# An antibody Fv against molybdopterin-guanine dinucleotide biosynthesis protein A

## The site

Carboxylates are costly to bury without a partner, while hydrophobic side chains favor being covered. This site on bacterial molybdopterin-guanine dinucleotide biosynthesis protein A mixed the two, largely on loops, so a binder had to accommodate both.

Target sequence: MFPRITKVRHIEKYRLELTFTNGEKAELDFRNRIVGRGGVFAPLEDVEFFKQVKVDHEIGTLVWPNEVDFCPDVLYGEATGKPLTVPEMATEGIE

Starting Fv: VH: EVQLVQSGAEVKKPGSSVKVSCKASGGTFRDYPISWVRQAPGQGLEWMGGISPIYGTTNYAQKFQGRVTITADESTSTAYMELSSLRSEDTAVYYCARGLPGIYPVRPGIISWGQGTLVTVSS VL: NFMLTQPHSVSESPGKTVTISCTRSSGKIGSSFVYWYQQRPGSAPTTVIYRNDERPSGVPDRFSGSIDSSSNSASLTISGLKTEDEADYYCQSLDDSLDTWVFGGGTKLTVL

Folding the sequences together gives this model.
């Protein structure tokens, strides 16, 4: 099981600092994941709404007030630059 | 409101494969994970796995790892579940289910269910 | 790697109250939210309870959910029982150690 998110801190605009169960910290810019996507992601374009992000400790990832989430394994891989490989467990289609 | 419409019933022989489709209408297809849940006759519900259409990320229950493939086609708003090496115990109704908005297919919470697709595996 | 155990069947008369239990075999029931699904004969399931005790739009307020830490269980309670409530009911929770959904075995509710 890959590390999970335990803390989140808003830095500026769409940038967040993430802390993981293994003690690692990293920054991610969420602009390209949010801006222009429409639908349920449209409220996240408002930085005041975006700042309301919290960690959902059941699933160990980020959740916004409208329930939008992100995959914790994808966030960890992007934040750390590590490949996401699951050789014998449930597969996440990482391409 | 999103509606999920699945492909029709299928009869298959042991050792073959089946691919069930699940077309979403209403709402934005890529905003919601799609899960697959099956139900053998007279039995309960069993999660098989799910997909986030945006990134194509998949998660499979360990029982089905290696036999199940879940895919999504954004251009047709359709998810697919393919189960290979069919056995008689794979006879079941297969449901697609739309989760809460987001990207993580494992997150529980189903907001709508497809009508189900009966797959019968008989020799 | 836990199981959710439900009674195989329950029955009760119209107008009465029924409670369906969902007991977690290992770990704490409160570690994950519990969801409840109703499946009428010949139909797809529908969600009647989110996150322990929340009702989706359109679900009557006579449906309620609760958690009991002392018995390590969740409960679905249906008050003012109606004949259309006759269905199979499933609890469901996340096993975050396996990243998989676990369903209870289901409970057949008969309204007599």
């Amino acid at each position: 099981m890959f590390p999970r998110i335990t803390k989140v801190r808003h830095i500026e605009k769409y940038r967040l600092e993430l802390t993981f169960t293994n003690g690692e910290k990293a920054e991610l810019d969420f602009r390209n994941r949010i801006v222009g996507r429409g639908g349920v992601f449209a409220p996240l374009e408002d930085v005041e709404f975006f700042k309301q992000v919290k960690v959902d400790h059941e699933i160990g990832t980020l959740v916004w007030p409208n329930e939008v989430d992100f995959c914790p394994d994808v966030l960890y891989g992007e934040a750390t630059g590590k490949p996401l490989t699951v050789p014998e467990m449930a597969t996440e289609g990482i391409e | 409101e999103v509606q999920l419409v699945q492909s029709g019933a299928e009869v298959k022989k042991p050792g073959s494969s089946v691919k069930v489709s699940c077309k979403a209408s209403g709402g934005t297809f890529r905003d919601y994970p799609i899960s697959w849940v099956r139900q053998a006759p007279g039995q309960g519900l069993e999660w098989m796995g799910g997909i986030s259409p945006i990134y194509g990320t998949t998660n499979y229950a360990q029982k089905f790892q290696g036999r199940v493939t879940i895919t999504a086609d954004e251009s047709t708003s359709t998810a697919y579940m393919e189960l290979s090496s069919l056995r008689s115990e794979d006879t079941a109704v297969y449901y697609c289910a739309r989760g809460l908005p987001g990207i993580y297919p494992v997150r529980p919470g189903i907001i709508s269910w497809g009508q189900g697709t009966l797959v019968t595996v008989s020799s | 790697n836990f199981m959710l155990t439900q009674p195989h069947s329950v029955s009760e008369s119209p107008g009465k109250t029924v409670t369906i239990s969902c007991t977690r075999s290992s770990g704490k029931i409160g570690s994950s939210f519990v969801y409840w699904y109703q499946q009428r004969p010949g139909s797809a399931p529908t969600t009647v309870i989110y996150r322990n005790d929340e009702r989706p739009s359109g679900v009557p307020d006579r449906f309620s959910g609760s958690i009991d830490s002392s018995s390590n269980s969740a409960s679905l309670t249906i008050s003012g029982l109606k004949t259309e409530d006759e269905a199979d009911y499933y609890c469901q929770s996340l096993d975050d150690s396996l990243d998989t959904w676990v369903f209870g075995g289901g409970t057949k509710l008969t309204v007599l």

All structures and outcomes here were computed, and none rested on a binding measurement. Binder residues are marked VH or VL and numbered sequentially along each chain; unmarked residues are the target's. Each trial made one or two swaps in the template, meaning the best design so far, and was compared with it.

## CDR-H3 and CDR-L3 at the acidic loops

In trial 1, VH P101K + R107A seemed to hurt predicted binding badly. VH P101 had rested against V40 and E67, while VH R107 had formed salt bridges with E67 and D69 and hydrogen-bonded to the E67 backbone. The variant could not be placed reliably. Losing the arginine was a plausible cause, but the swaps were not separated.

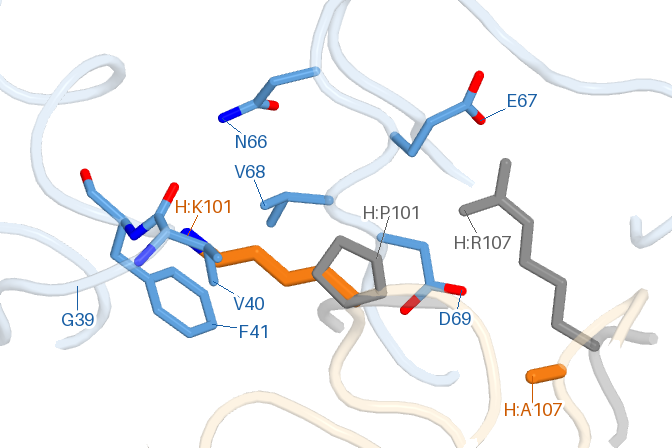
VH P101K + R107A overlaid on the earlier pose, with old side chains in gray, new ones in orange, and target residues including V40, E67 and D69 in blue. These views use one predicted model apiece and draw its polar contacts as dashes; the discussion ignores those that don't recur across predictions.

Taken alone, VL D96N in trial 2 was predicted to bind more tightly than the template. The aspartate had only grazed M1 and E58, whereas asparagine hydrogen-bonded to the E58 backbone. A neutral amide able to donate a hydrogen bond probably suited this acidic neighborhood better. The variant became the template.

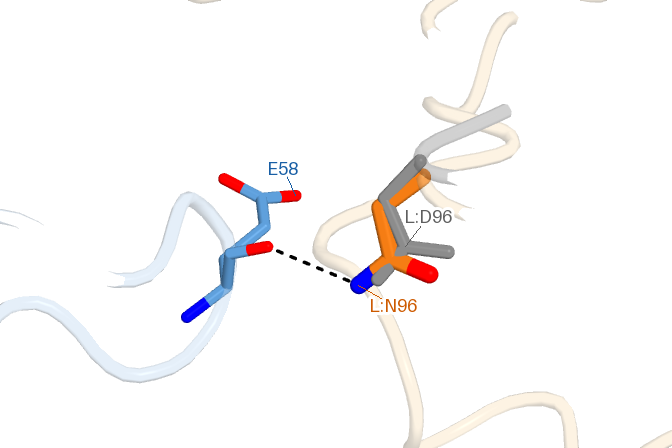
VL D96N beside target E58.

Per the model, VH G102K in trial 3 probably impaired recognition severely. The glycine had made only glancing contact with D69, and no dependable pose emerged with lysine. Despite the acids nearby, the loop may have needed glycine's small size or backbone freedom.

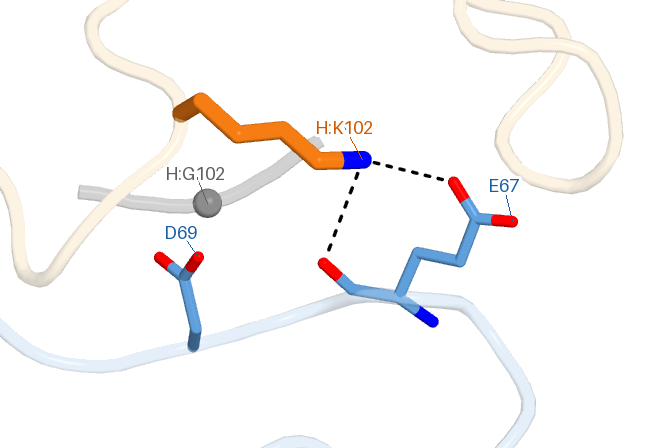
VH G102K near target E67 and D69.

## CDR-H1 beside R37

When introduced in trial 4, VH R30Y had no appreciable effect on predicted binding. The arginine had hydrogen-bonded to the R37 backbone, and tyrosine found no lasting contact, suggesting that the bond was worth little overall. The template stayed unchanged.

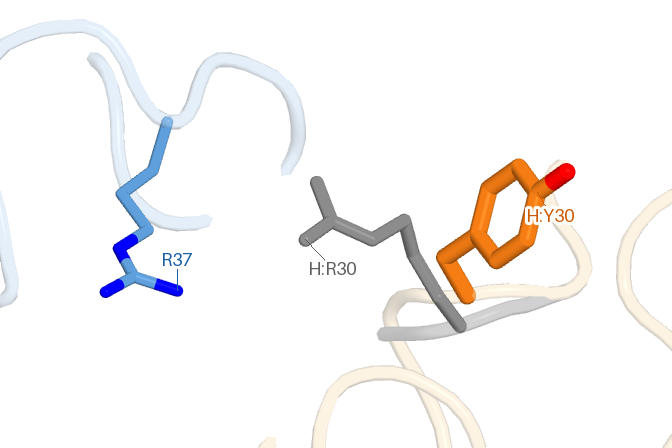
VH R30Y beside target R37.

## CDR-H3 and its neighbors along E67 to P72

In trial 5, VH R107S + VL S32D seemed to do great harm in the model, leaving no trustworthy pose. Serine could not reproduce the arginine's salt bridges, and the aspartate put a negative charge where VL S32 had touched E58. Either could have been responsible.

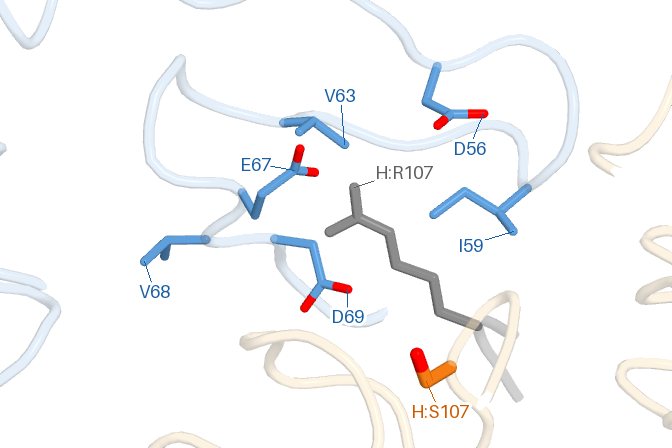
VH R107S overlaid on the earlier pose, near target I59, V63, E67 and D69.

On its own, VH Y104M in trial 6 was expected to bind far less tightly than the template. The tyrosine had lain against I59, C71 and P72, with its backbone hydrogen-bonded to D69. Methionine gave no convincing complex, perhaps because a flexible chain could not match the ring's fit.

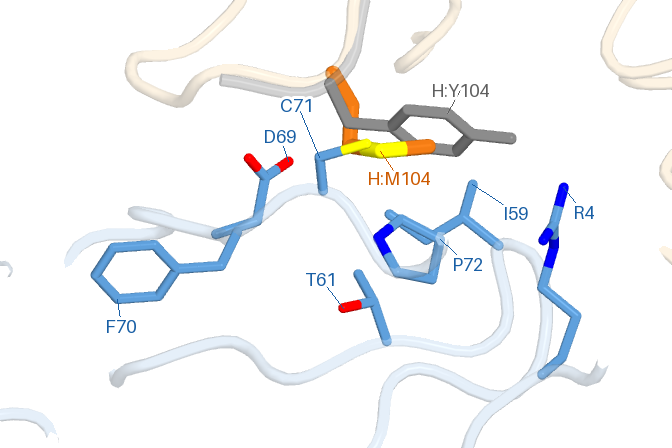
VH Y104M among target I59, D69, C71 and P72.

According to the model, VH P101R + I103F in trial 7 probably impaired recognition. VH R101 kept the V40 contact and bonded to the N66 backbone, but gave up the proline's packing against E67. VH F103 retained F41 and the backbone bond to D69 but lost F70. VH R30 and VH D31 also lost their hydrogen bonds to the target backbone, so the added bulk may have disturbed the neighboring loop.

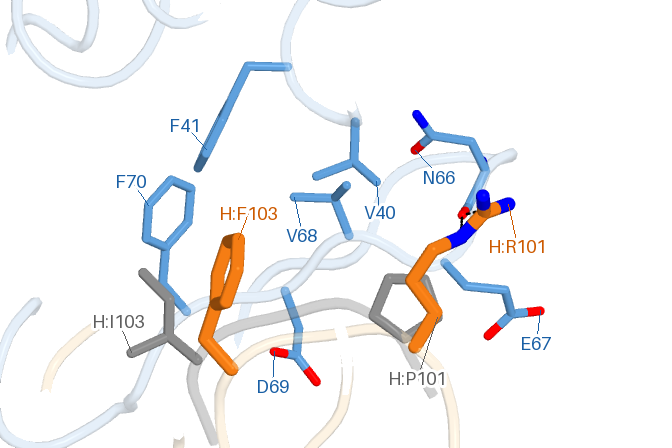
VH P101R + I103F near target V40, F41, N66 and F70.

Introduced together in trial 8, VH I103L + VL S31P improved predicted binding. Leucine preserved the contacts with F41, F70 and D69 and added a hydrogen bond between its own backbone and that of D69. The proline brushed E58, where serine had made no stable contact, and VL Y35 gained a hydrogen bond to E58. Leucine's different branching or proline's rigidity might have settled the loops, though neither was tested alone. Both swaps entered the template.

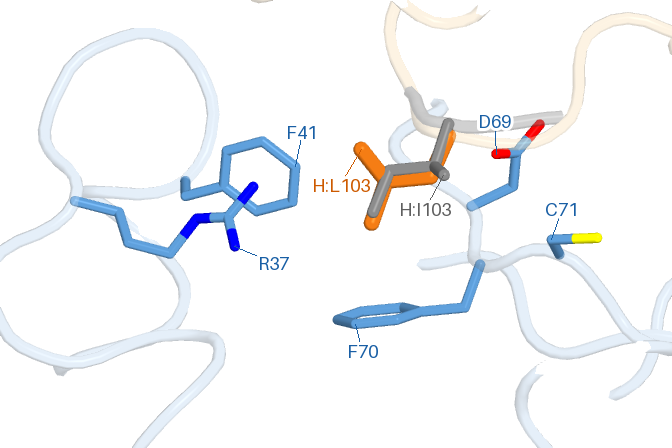
VH I103L near target F41, D69 and F70.

In trial 9, VH R107Y + VL L94W seemed to hurt greatly, with no reliable pose predicted. Tyrosine removed the charge that had paired with E67 and D69, and tryptophan may have crowded the space where VL L94 had met E58 and I59.

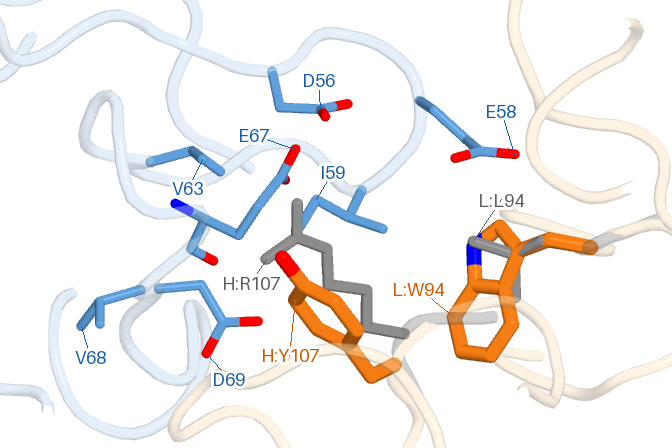
VH R107Y + VL L94W overlaid on the earlier pose, near target E58, I59, E67 and D69.

The VH D31E + L103F variant of trial 10 was predicted to bind much less tightly than the template. Glutamate kept the V40 contacts and reached G39. Phenylalanine still touched F41 and F70 but lost leucine's backbone-to-backbone bond with D69. The pose shifted, breaking hydrogen bonds from VH Y55 to R37 and from VL Y35 to E58. As in trial 7, the ring may have been too bulky, but a second swap clouded that reading.

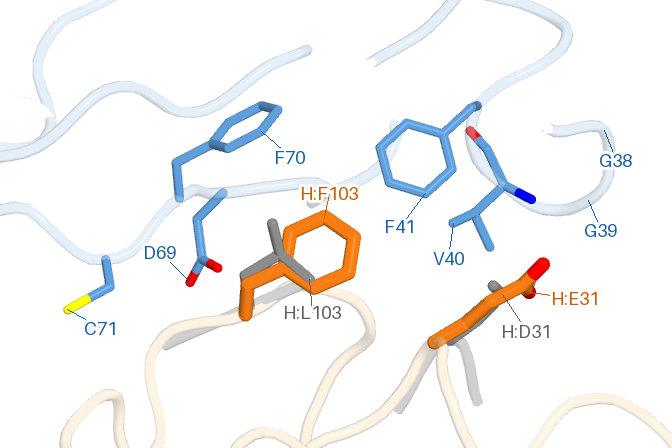
VH D31E + L103F near target G39, V40, F41 and F70.

Per the model, VH L103Y + R107P in trial 11 probably weakened recognition drastically, and the binding pose became uncertain. A larger, more polar group replaced the leucine facing F41 and F70, while proline removed the arginine's salt bridges and constrained the backbone. Their shares of the loss were unknown.

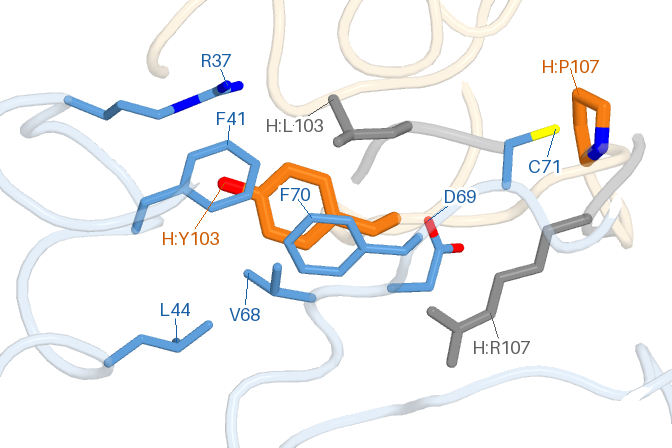
VH L103Y + R107P overlaid on the earlier pose, near target F41, D69 and F70.

## CDR-L3 at the target's N-terminus

When introduced in trial 12, VL D99M impaired predicted binding. The aspartate had formed a salt bridge with R4, although it sat near the like charge of D73. Methionine instead lay against M1, R4 and I59, while VH Y55 lost its hold on R37 and VH P101 its contact with E67. The new packing apparently did not repay these losses.

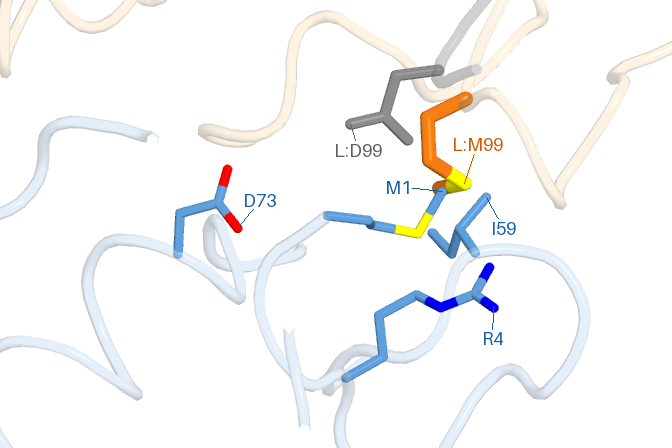
VL D99M among target M1, R4, I59 and D73.

## CDR-H3 around E67 and I59

In trial 13, VH R107Y seemed to hurt predicted binding sharply, yielding no credible pose. This isolated one swap from trial 9 and showed it sufficient for a large loss. A neutral ring presumably could not replace a guanidinium group that engaged both E67 and D69.

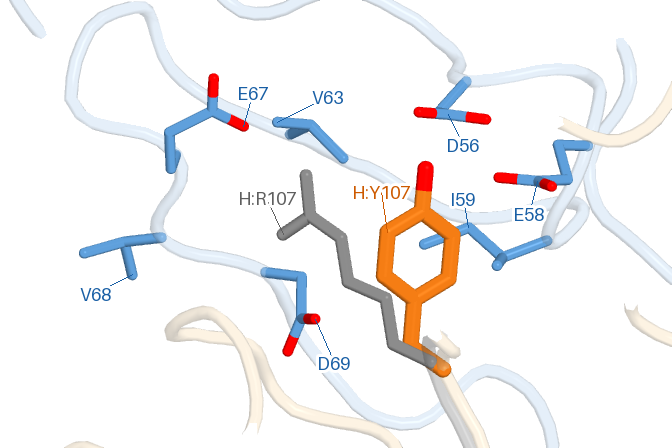
VH R107Y overlaid on the earlier pose, near target I59, V63, E67 and D69.

Taken alone, VH L100N in trial 14 was computed to bind more tightly than the template. Both residues only skimmed E67, so the local contacts did not explain the gain. Elsewhere, VH I54 gained packing against F41 and VL R51 a salt bridge with E58, while CDR-H3 lost some packing against E58, V63 and E67. The swap was carried forward.

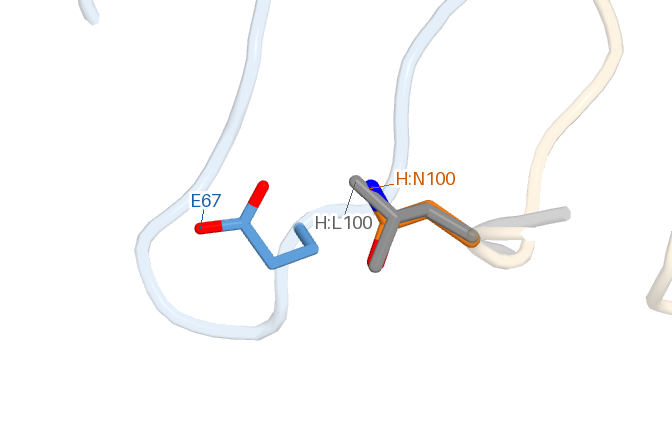
VH L100N beside target E67.

In the model, VH Y104W + VL S97I in trial 15 probably impaired recognition severely. Tryptophan kept the tyrosine's partners, but isoleucine lost the serine's contact with M1. VL L94 also came away from I59, although VH R107 regained V63. These modest changes did not readily explain so large a drop, and neither swap could be singled out.

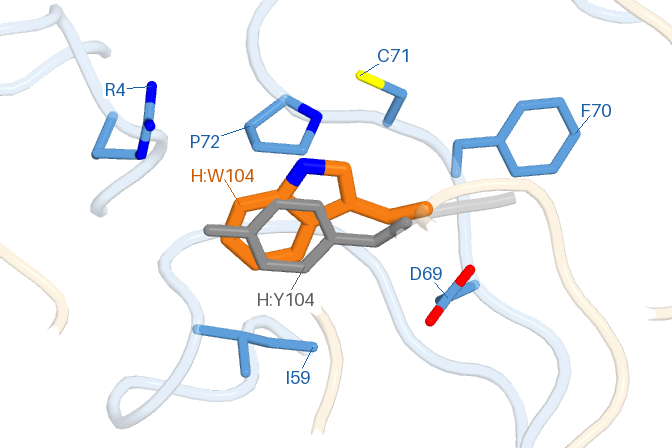
VH Y104W among target I59, D69, C71 and P72.

## CDR-L1 at E58

In trial 16, VL Y35F seemed to hurt predicted binding greatly. Tyrosine had both touched and hydrogen-bonded to E58, whereas phenylalanine held no steady contact. The pose moved, VL F33 stopped packing against E58, and VL R51 exchanged its salt bridges with D56 and E58 for one with E67. The hydroxyl probably helped to position this side of the interface.

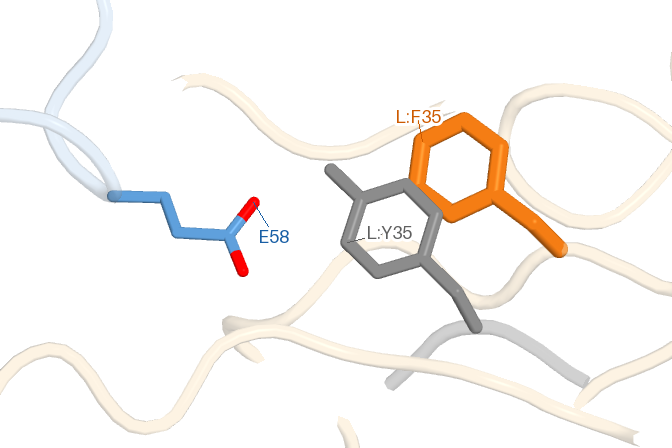
VL Y35F beside target E58.

## The whole interface

The best design came from trial 14 and carried VH L100N + I103L with VL S31P + D96N. Its interface was modelled with confidence, and its predicted binding was far better than that of the starting Fv.

Final Fv: VH: EVQLVQSGAEVKKPGSSVKVSCKASGGTFRDYPISWVRQAPGQGLEWMGGISPIYGTTNYAQKFQGRVTITADESTSTAYMELSSLRSEDTAVYYCARGNPGLYPVRPGIISWGQGTLVTVSS VL: NFMLTQPHSVSESPGKTVTISCTRSSGKIGPSFVYWYQQRPGSAPTTVIYRNDERPSGVPDRFSGSIDSSSNSASLTISGLKTEDEADYYCQSLDNSLDTWVFGGGTKLTVL

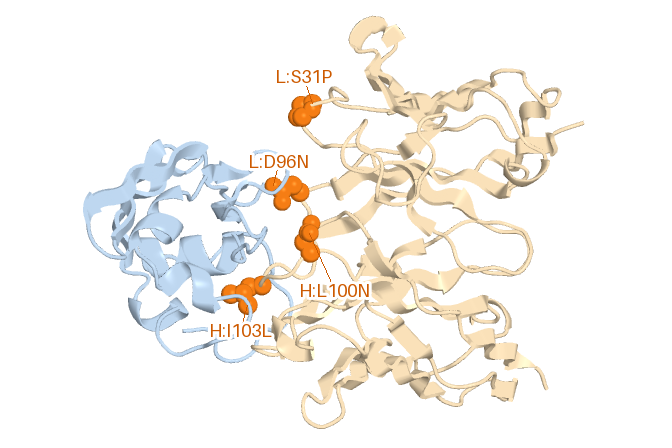
The final complex, with the target in pale blue, the binder in pale orange, and side chains that differ from the start as orange spheres.

The predictions favored a CDR-H3 with arginine at VH 107 to pair with E67 and D69, tyrosine at VH 104 against I59, C71 and P72, and glycine at VH 102. They also favored asparagine over leucine at VH 100, for unclear reasons. An aliphatic residue at VH 103 appeared to suit F41 and F70, with leucine doing best in the company of proline at VL 31.

On VL, the predictions favored specific polar partners: a tyrosine hydroxyl at VL 35 for E58, a neutral amide at VL 96, which ended up hydrogen-bonded to R4 and the I59 backbone, and a carboxylate at VL 99 for R4. They argued against removing that hydroxyl, giving up the salt bridges at VH 107 or VL 99, or placing lysine at VH 102 or methionine at VH 104. Aromatics at VH 103 and tryptophan at VH 104 also fared poorly, though each was tried only alongside another swap.